# Binder mutations at the surface of Mustela prostate and testis expressed protein 1

A tryptophan, set in a strand among other nonpolar side chains, is the most distinctive residue of the site addressed here on prostate and testis expressed protein 1 from Mustela. The binder is a three-helix miniprotein of 75 residues. All structures and binding effects below are predicted by computation, and none is an experimental observation.

Target sequence, possibly a single domain of the protein: MTDLVQCRMCHLQFPGERCSRGRGVCTATEDEGCVTGRIFKKDGTLWLTFMGCLENCANVDKIKWSVYLVTFRCCRVSDLCNENL

Starting binder: NGKNLSLEEVIEQVDKIFERVREEIRRKFGGSAELLLLFANFQRRSLIRSAKNPSELRENTEEIMKVFQEIIDDA

Folding the sequences together gives this model.
């Protein structure tokens, strides 16, 4: 399939809320995939979610950013595949 | 708030803001900075590619900077 995939975009989404900033769609380039990323506090509670088109998108499991833990999930299977990752 | 900047001018400000963020990330995280730098570039690109007008871009950038400030300050 050579068609470009569209991905859900959200700059910031807090738990239990709709997208706070930047809800939309981006068209992934050939070098991008659709990402849904989550940032967790040290105690394991979710701080925020983000979505969009990420260059060289690859899954990331629980990598530390200071006291935060981060998970990325990537897909390219269909339009908006990242919306429910 | 306060100034009537063009979209191009706000994009230039966003680029400079993210350059400072990347510098601070490198300083605070050193060898562990790679993924956080990727996230910074992702947010910069997302803000710019979604920008419709200068006010919206400025406001969205300000909210995203609060996230980076939390991460950097807690380092």

That tryptophan is target Trp65, and in the starting model it meets Phe29, Leu35, Leu36, Phe39 and Ile71 of the binder. Elsewhere, target His11 lies against the binder's second and third helices, and target Glu32 and Arg21 form salt bridges with the binder. Each variant is made from the running best and compared with it, and its mutations are carried forward only if it ranks better.

## The Trp65 patch and the Ser66 loop

The first variant combines Phe39 to Asn with Asp74 to Ser, and computed binding goes down sharply. Asn39, in the second helix, still touches target Phe50 and Trp65, but offers them a small polar amide in place of an aromatic ring. Ser74, in the third helix, hydrogen bonds to target Ser66 and gives up the aspartate's contacts with Val67 and Tyr68. Hydrogen bonds to the target's His11 backbone and Arg21 also disappear. Poorer nonpolar burial is a plausible cause, although the two mutations cannot be separated.

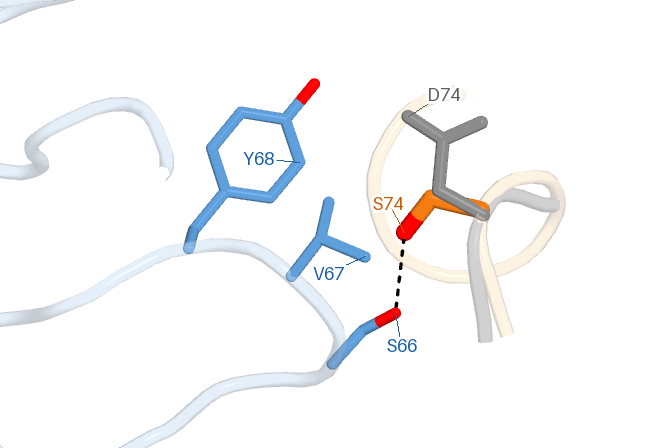
Asp74 to Ser beside target Ser66, Val67 and Tyr68, with the old side chain in gray, the new one in orange and target residues in blue. Only one of the repeated predictions is pictured each time, with dashes for its possible hydrogen bonds; the text goes by what most predictions agree on, which may be fewer bonds.

With Ala75 to Gln, at the binder's C-terminus, predicted affinity increases. The backbone hydrogen bond to target Ser66 remains, and the longer side chain now rests against that serine, while binder Glu70 gains contact with target Tyr68. Glutamine may suit this loop because it adds contact while remaining compatible with water. This variant becomes the running best.

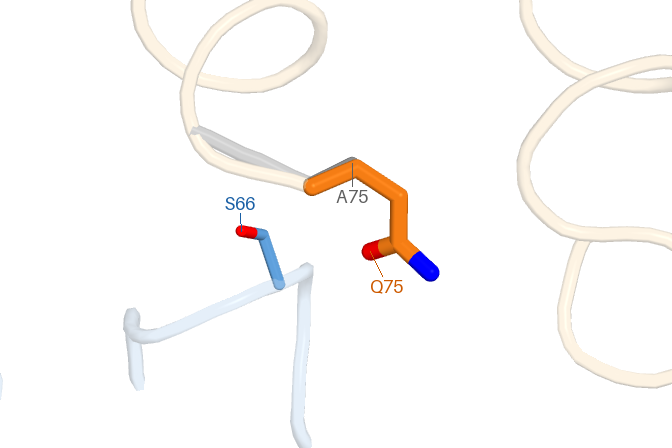
Ala75 to Gln next to target Ser66.

## The second helix, from His11 to Trp65

Ser46 to Thr underperforms in silico by a wide margin. The serine only grazes target Met9 and His11, whereas threonine presses against both. Binder Gln43 gains a hydrogen bond to His11, but binder Arg49 loses its contact with target Cys26 and its hydrogen bond to the Thr27 backbone. The added methyl group appears to crowd a close fit and disturb its neighbours.

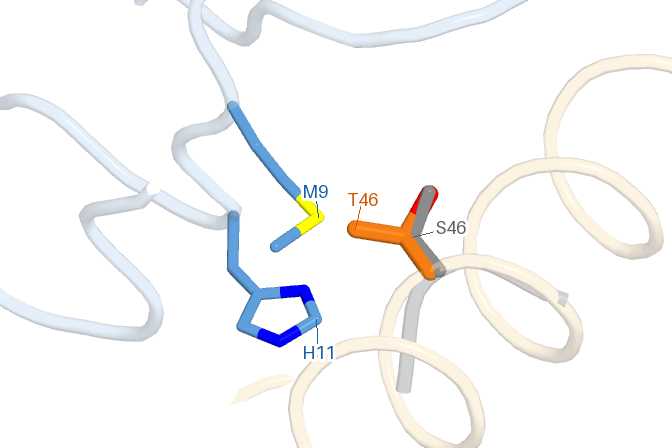
Ser46 to Thr facing target Met9 and His11.

A variant carrying Leu36 to Pro and Phe39 to Asn ranks far worse. Both original side chains lie against target Trp65, and Phe39 also reaches Phe50. The variant cannot be placed reliably on the target, so its contacts are unknown. Proline tends to break helices and asparagine gives up nonpolar surface, so either could contribute. Both variants containing Asn39 fare badly, but neither tests it alone.

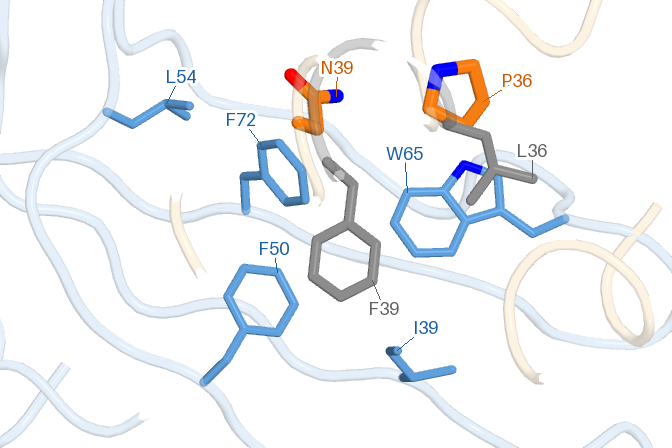
Leu36 to Pro and Phe39 to Asn, overlaid on the earlier design's pose, with target Ile39, Phe50, Leu54, Trp65 and Phe72.

Computed binding goes down when Gln43 is mutated to Leu. The glutamine hydrogen bonds to the backbone of target His11, which a leucine side chain cannot do, and Leu43 finds no consistent partner. Binder Leu35 also slips away from target Trp65 and Phe72. The position seems to call for a side chain that can reach and satisfy a backbone polar group.

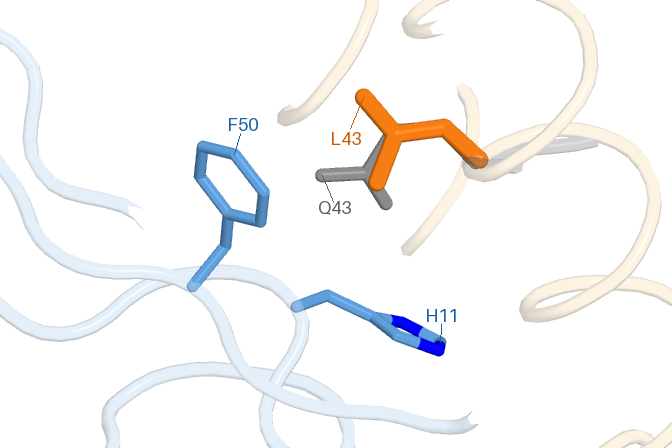
Gln43 to Leu near target His11 and Phe50.

Gln43 to Tyr leaves predicted affinity essentially unchanged. Tyrosine preserves the hydrogen bond to the His11 backbone and also lies against the histidine, consistent with a need for a polar tip here. The extra contact may be offset by the loss of the His11 contacts made by binder Ser50, Asn60 and Ile64. The running best keeps Gln43.

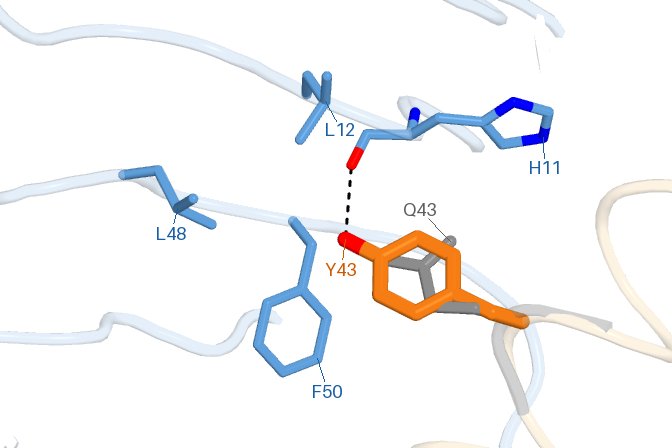
Gln43 to Tyr among target His11, Leu12, Leu48 and Phe50.

## The rim of the Trp65 patch

The Phe29 to Asn variant ranks worse. Phe29, in the first helix, covers target Trp65 and Ser66, while the shorter asparagine only brushes Ser66. Binder Leu35 also loses target Val60 and Phe72, suggesting that the phenyl ring helps hold the surrounding nonpolar cluster together.

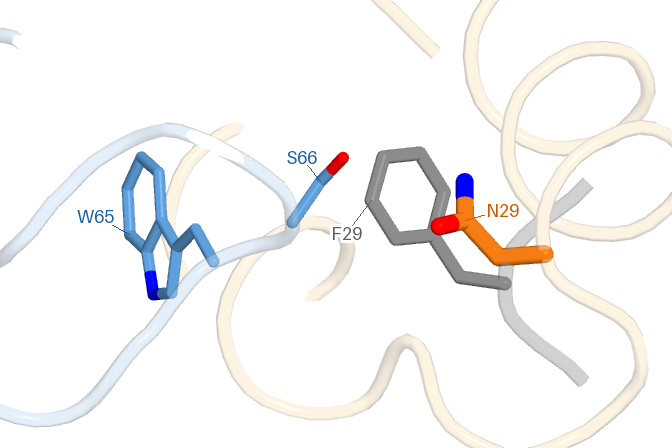
Phe29 to Asn beside target Trp65 and Ser66.

Predicted affinity also decreases with Leu35 to Phe. From the second helix, leucine reaches four target residues: Val60, Ile63, Trp65 and Phe72. Phenylalanine retains only Ile63 and Trp65, and binder Phe29 comes off the tryptophan. Since both side chains are hydrophobic, the difference is probably one of shape, with the branched leucine fitting where a flat ring does not.

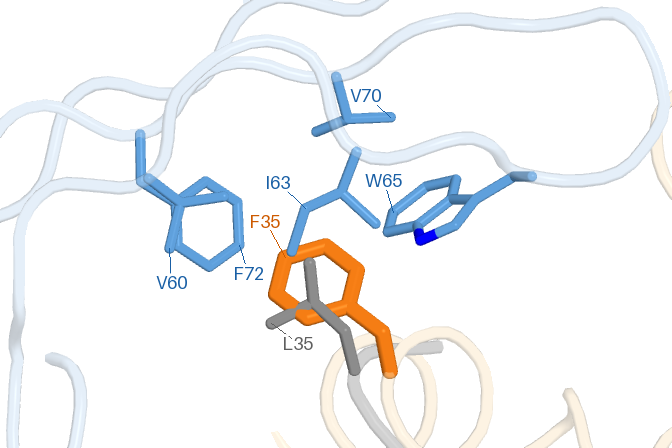
Leu35 to Phe among target Val60, Ile63, Trp65 and Phe72.

## Peripheral contacts around Arg21 and Ser66

Glu59 to Thr, in the third helix, underperforms in silico. Although Glu59 forms a salt bridge with target Arg21 in the starting model, it makes only marginal contact in the running best, as does threonine. The distant contact between binder Glu70 and target Tyr68 is lost. The local contacts do not explain the result, though weaker charge attraction or a less stable helix could play a part.

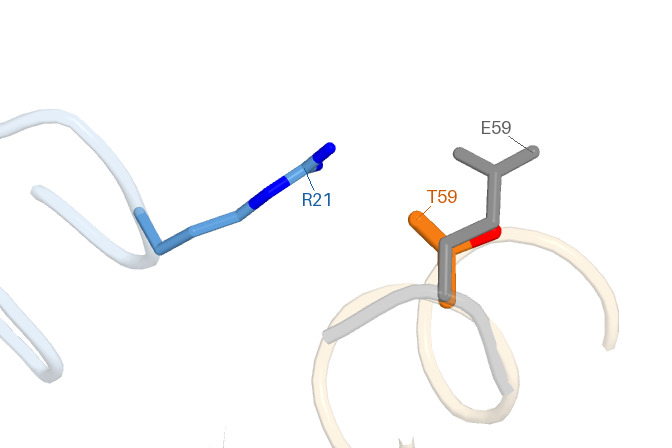
Glu59 to Thr near target Arg21.

Replacing Gln75 with Phe makes computed binding go down. Phenylalanine keeps both the backbone hydrogen bond and the packing with target Ser66. However, binder Phe29 loses Trp65, and binder Glu70 loses its packing and hydrogen bond with Tyr68. A bulky ring at this polar edge may unsettle nearby contacts, so touching Ser66 does not appear sufficient on its own.

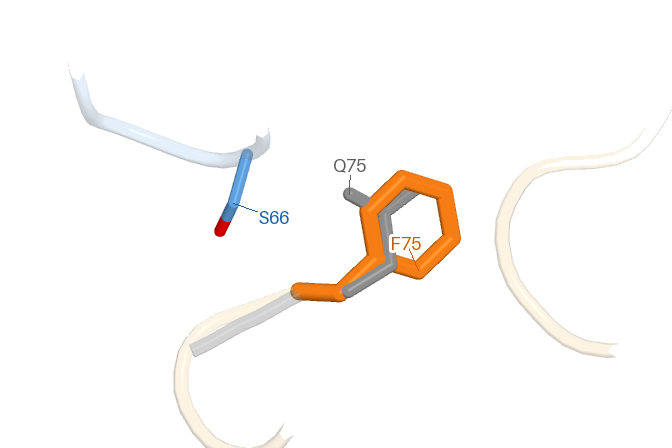
Gln75 to Phe next to target Ser66.

## The aromatic cluster and the Arg21 edge

Phe29 to Tyr together with Leu38 to Phe produces a large decrease in predicted affinity. Tyr29 keeps target Ser66 but no longer meets Trp65. Phe38, in the second helix, adds Trp65 to the leucine's contacts with Leu54 and Phe72. Meanwhile binder Leu35 loses Val60 and Phe72, and binder Phe42 loses Gly52. The larger side chains may overfill the cluster, and a new salt bridge from binder Glu70 to target Lys41 does not compensate. Neither mutation can be singled out.

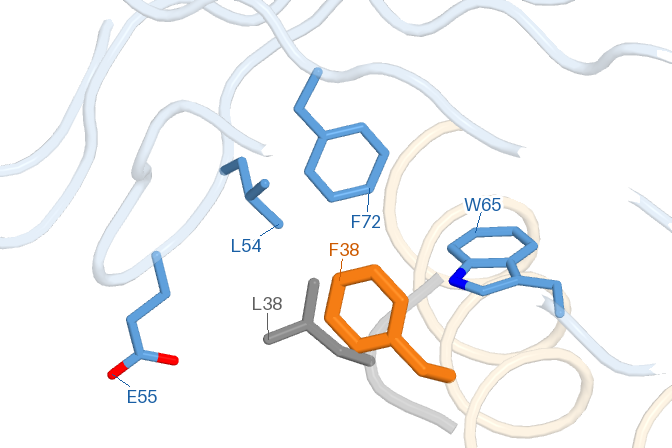
Leu38 to Phe among target Leu54, Glu55, Trp65 and Phe72.

The Glu63 to Ala variant outperforms the running best in silico and replaces it. Both residues touch target Arg21 from the third helix, but the glutamate makes no salt bridge with it. No contact is gained, and binder Glu70 and Asp74 lose packing against target Tyr68, so the contacts do not account for the improvement. Alanine may help by favoring the helix and removing a carboxylate that is costly to shield from water.

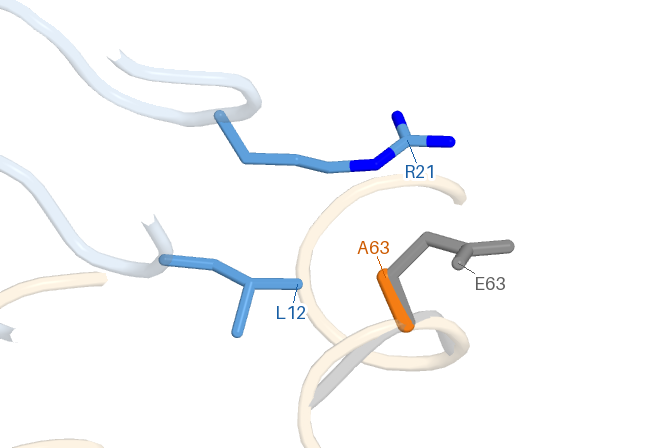
Glu63 to Ala near target Leu12 and Arg21.

## The His11 face and the flanks of the site

Pairing Phe29 with Leu as its replacement and Ser46 with Lys gives a variant that ranks far worse. Leu29 leaves target Trp65 and scarcely reaches Ser66. Lys46 packs against Met9 and His11 and hydrogen bonds to the histidine, but binder Arg49 loses Met9, and binder Leu35 and Leu38 lose Phe72 and Leu54, respectively. Each mutation's share is unknown, although the pattern echoes the earlier loss of Trp65 cover at position 29 and the apparent crowding at position 46.

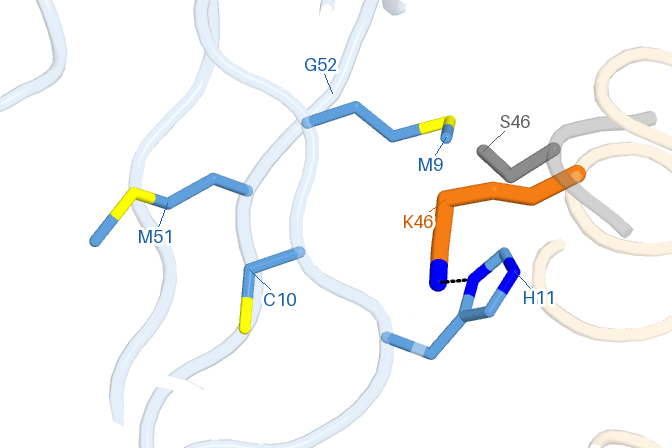
Ser46 to Lys near target Met9, Cys10, His11, Met51 and Gly52.

With Leu47 to Lys, computed binding goes down steeply. Leucine, in the second helix, provides a nonpolar surface for target His11, and the lysine variant yields no dependable binding pose. A charge may be poorly tolerated in this spot, but there are no new contacts from which to judge.

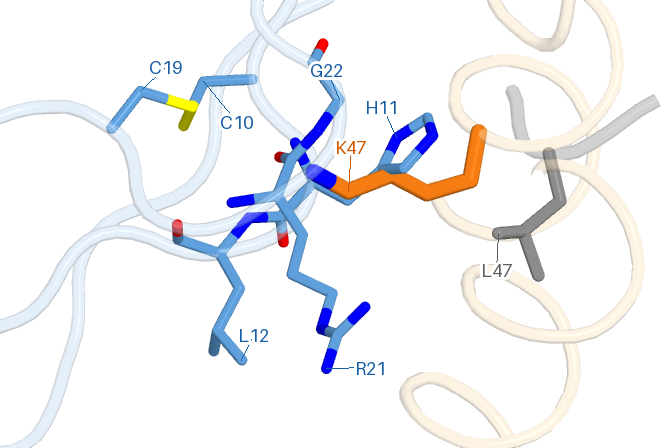
Leu47 to Lys, overlaid on the earlier design's pose, near target His11, Leu12 and Arg21.

The combination of Leu38 to Gln and Asp74 to Glu ranks better. Gln38 keeps contact with target Leu54, gives up Phe72 and adds a hydrogen bond to the Glu55 backbone, a fitting role for an amide at the border of a nonpolar patch. Glu74 retains Val67 but loses the aspartate's hydrogen bonds to Ser66 and Tyr68. The backbone of binder Ile71 now bonds to Ser66, that of Gln75 no longer does, and binder Glu70 regains Tyr68. The gain belongs to the pair, and both mutations enter the running best.

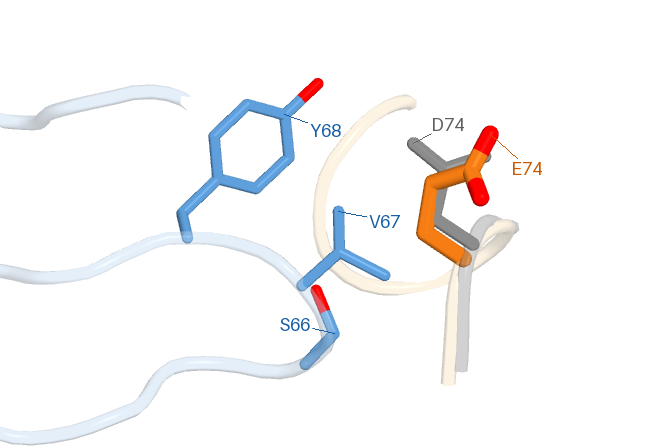
Asp74 to Glu beside target Ser66, Val67 and Tyr68.

Leu47 to Lys, repeated on this new background, decreases predicted affinity. This time a pose is obtained, in which lysine touches target His11 as leucine does and also hydrogen bonds to it. Other polar contacts appear, including the salt bridge from binder Glu59 to Arg21. However, binder Asn60 and Ile64 come off His11, and Arg49 loses its bond to the Thr27 backbone. The two lysine variants together suggest that nonpolar packing here is worth more than an added hydrogen bond.

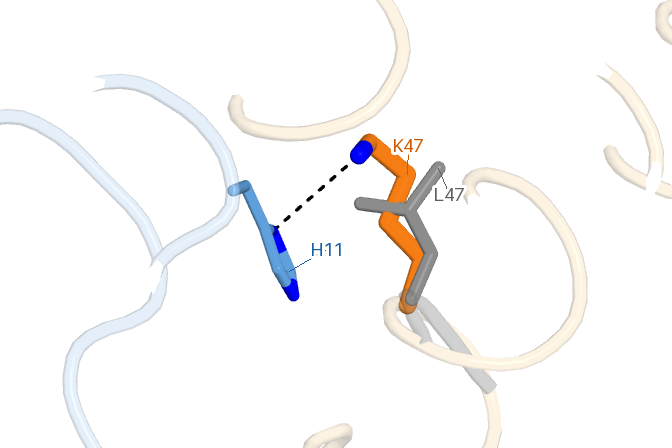
Leu47 to Lys against target His11.

A variant with Glu59 to Ile and Gln75 to Arg underperforms in silico. Isoleucine, like the glutamate, hardly reaches target Arg21. Gln75 only skims Ser66 in the running best, and arginine makes no lasting target contact. The backbone hydrogen bond from binder Ile71 to Ser66 is lost. These small changes do not reveal which mutation is responsible, although the direction matches the threonine result at position 59.

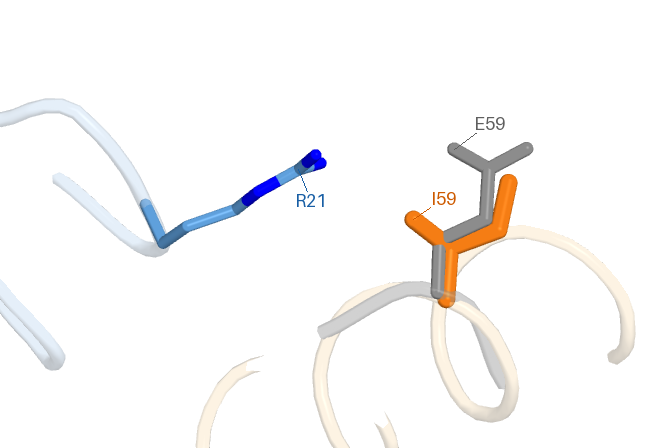
Glu59 to Ile near target Arg21.

## The resulting interface

The best design overall carries Leu38 to Gln, Glu63 to Ala, Asp74 to Glu and Ala75 to Gln. It ranks far better than the starting binder, and its interface is predicted with confidence.

Final binder: NGKNLSLEEVIEQVDKIFERVREEIRRKFGGSAELLLQFANFQRRSLIRSAKNPSELRENTEAIMKVFQEIIDEQ

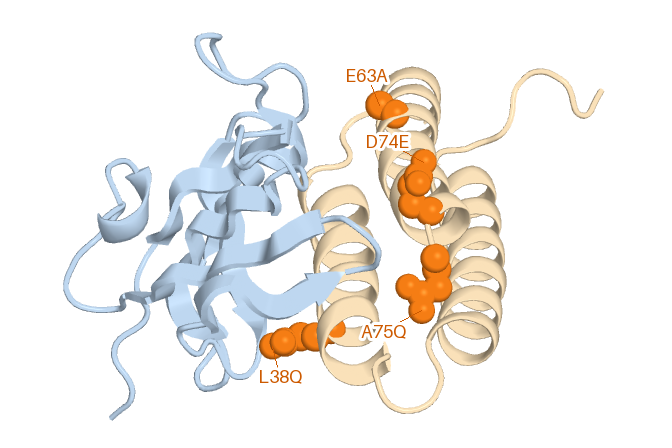
The complete final complex, with the target in pale blue, the binder in pale orange and the side chains that differ from the start as orange spheres.

The predictions favor a closely fitted nonpolar cluster around target Trp65, supplied by binder Phe29, Leu35, Leu36, Phe39 and Ile71. Single mutations support phenylalanine at 29 and leucine at 35, while the evidence at 36 and 39 comes only from combined changes. Around target His11, they favor a small residue at 46, leucine at 47 and a long hydrogen-bonding side chain at 43, either glutamine or tyrosine. Binder Phe42 lies across the target strand bearing Phe50 and Leu54, and Arg45 and Arg49 pair with target Glu32, but these positions are untested.

At the edges, the predictions favor glutamate at 59 and alanine at 63 near target Arg21, glutamine at 75 near Ser66, and Gln38 and Glu74 as a pair. They disfavor added bulk at 35, 46 and 75, lysine at 47, a purely nonpolar side chain such as leucine at 43, and changes that strip nonpolar cover from Trp65 or put proline into the helix facing it.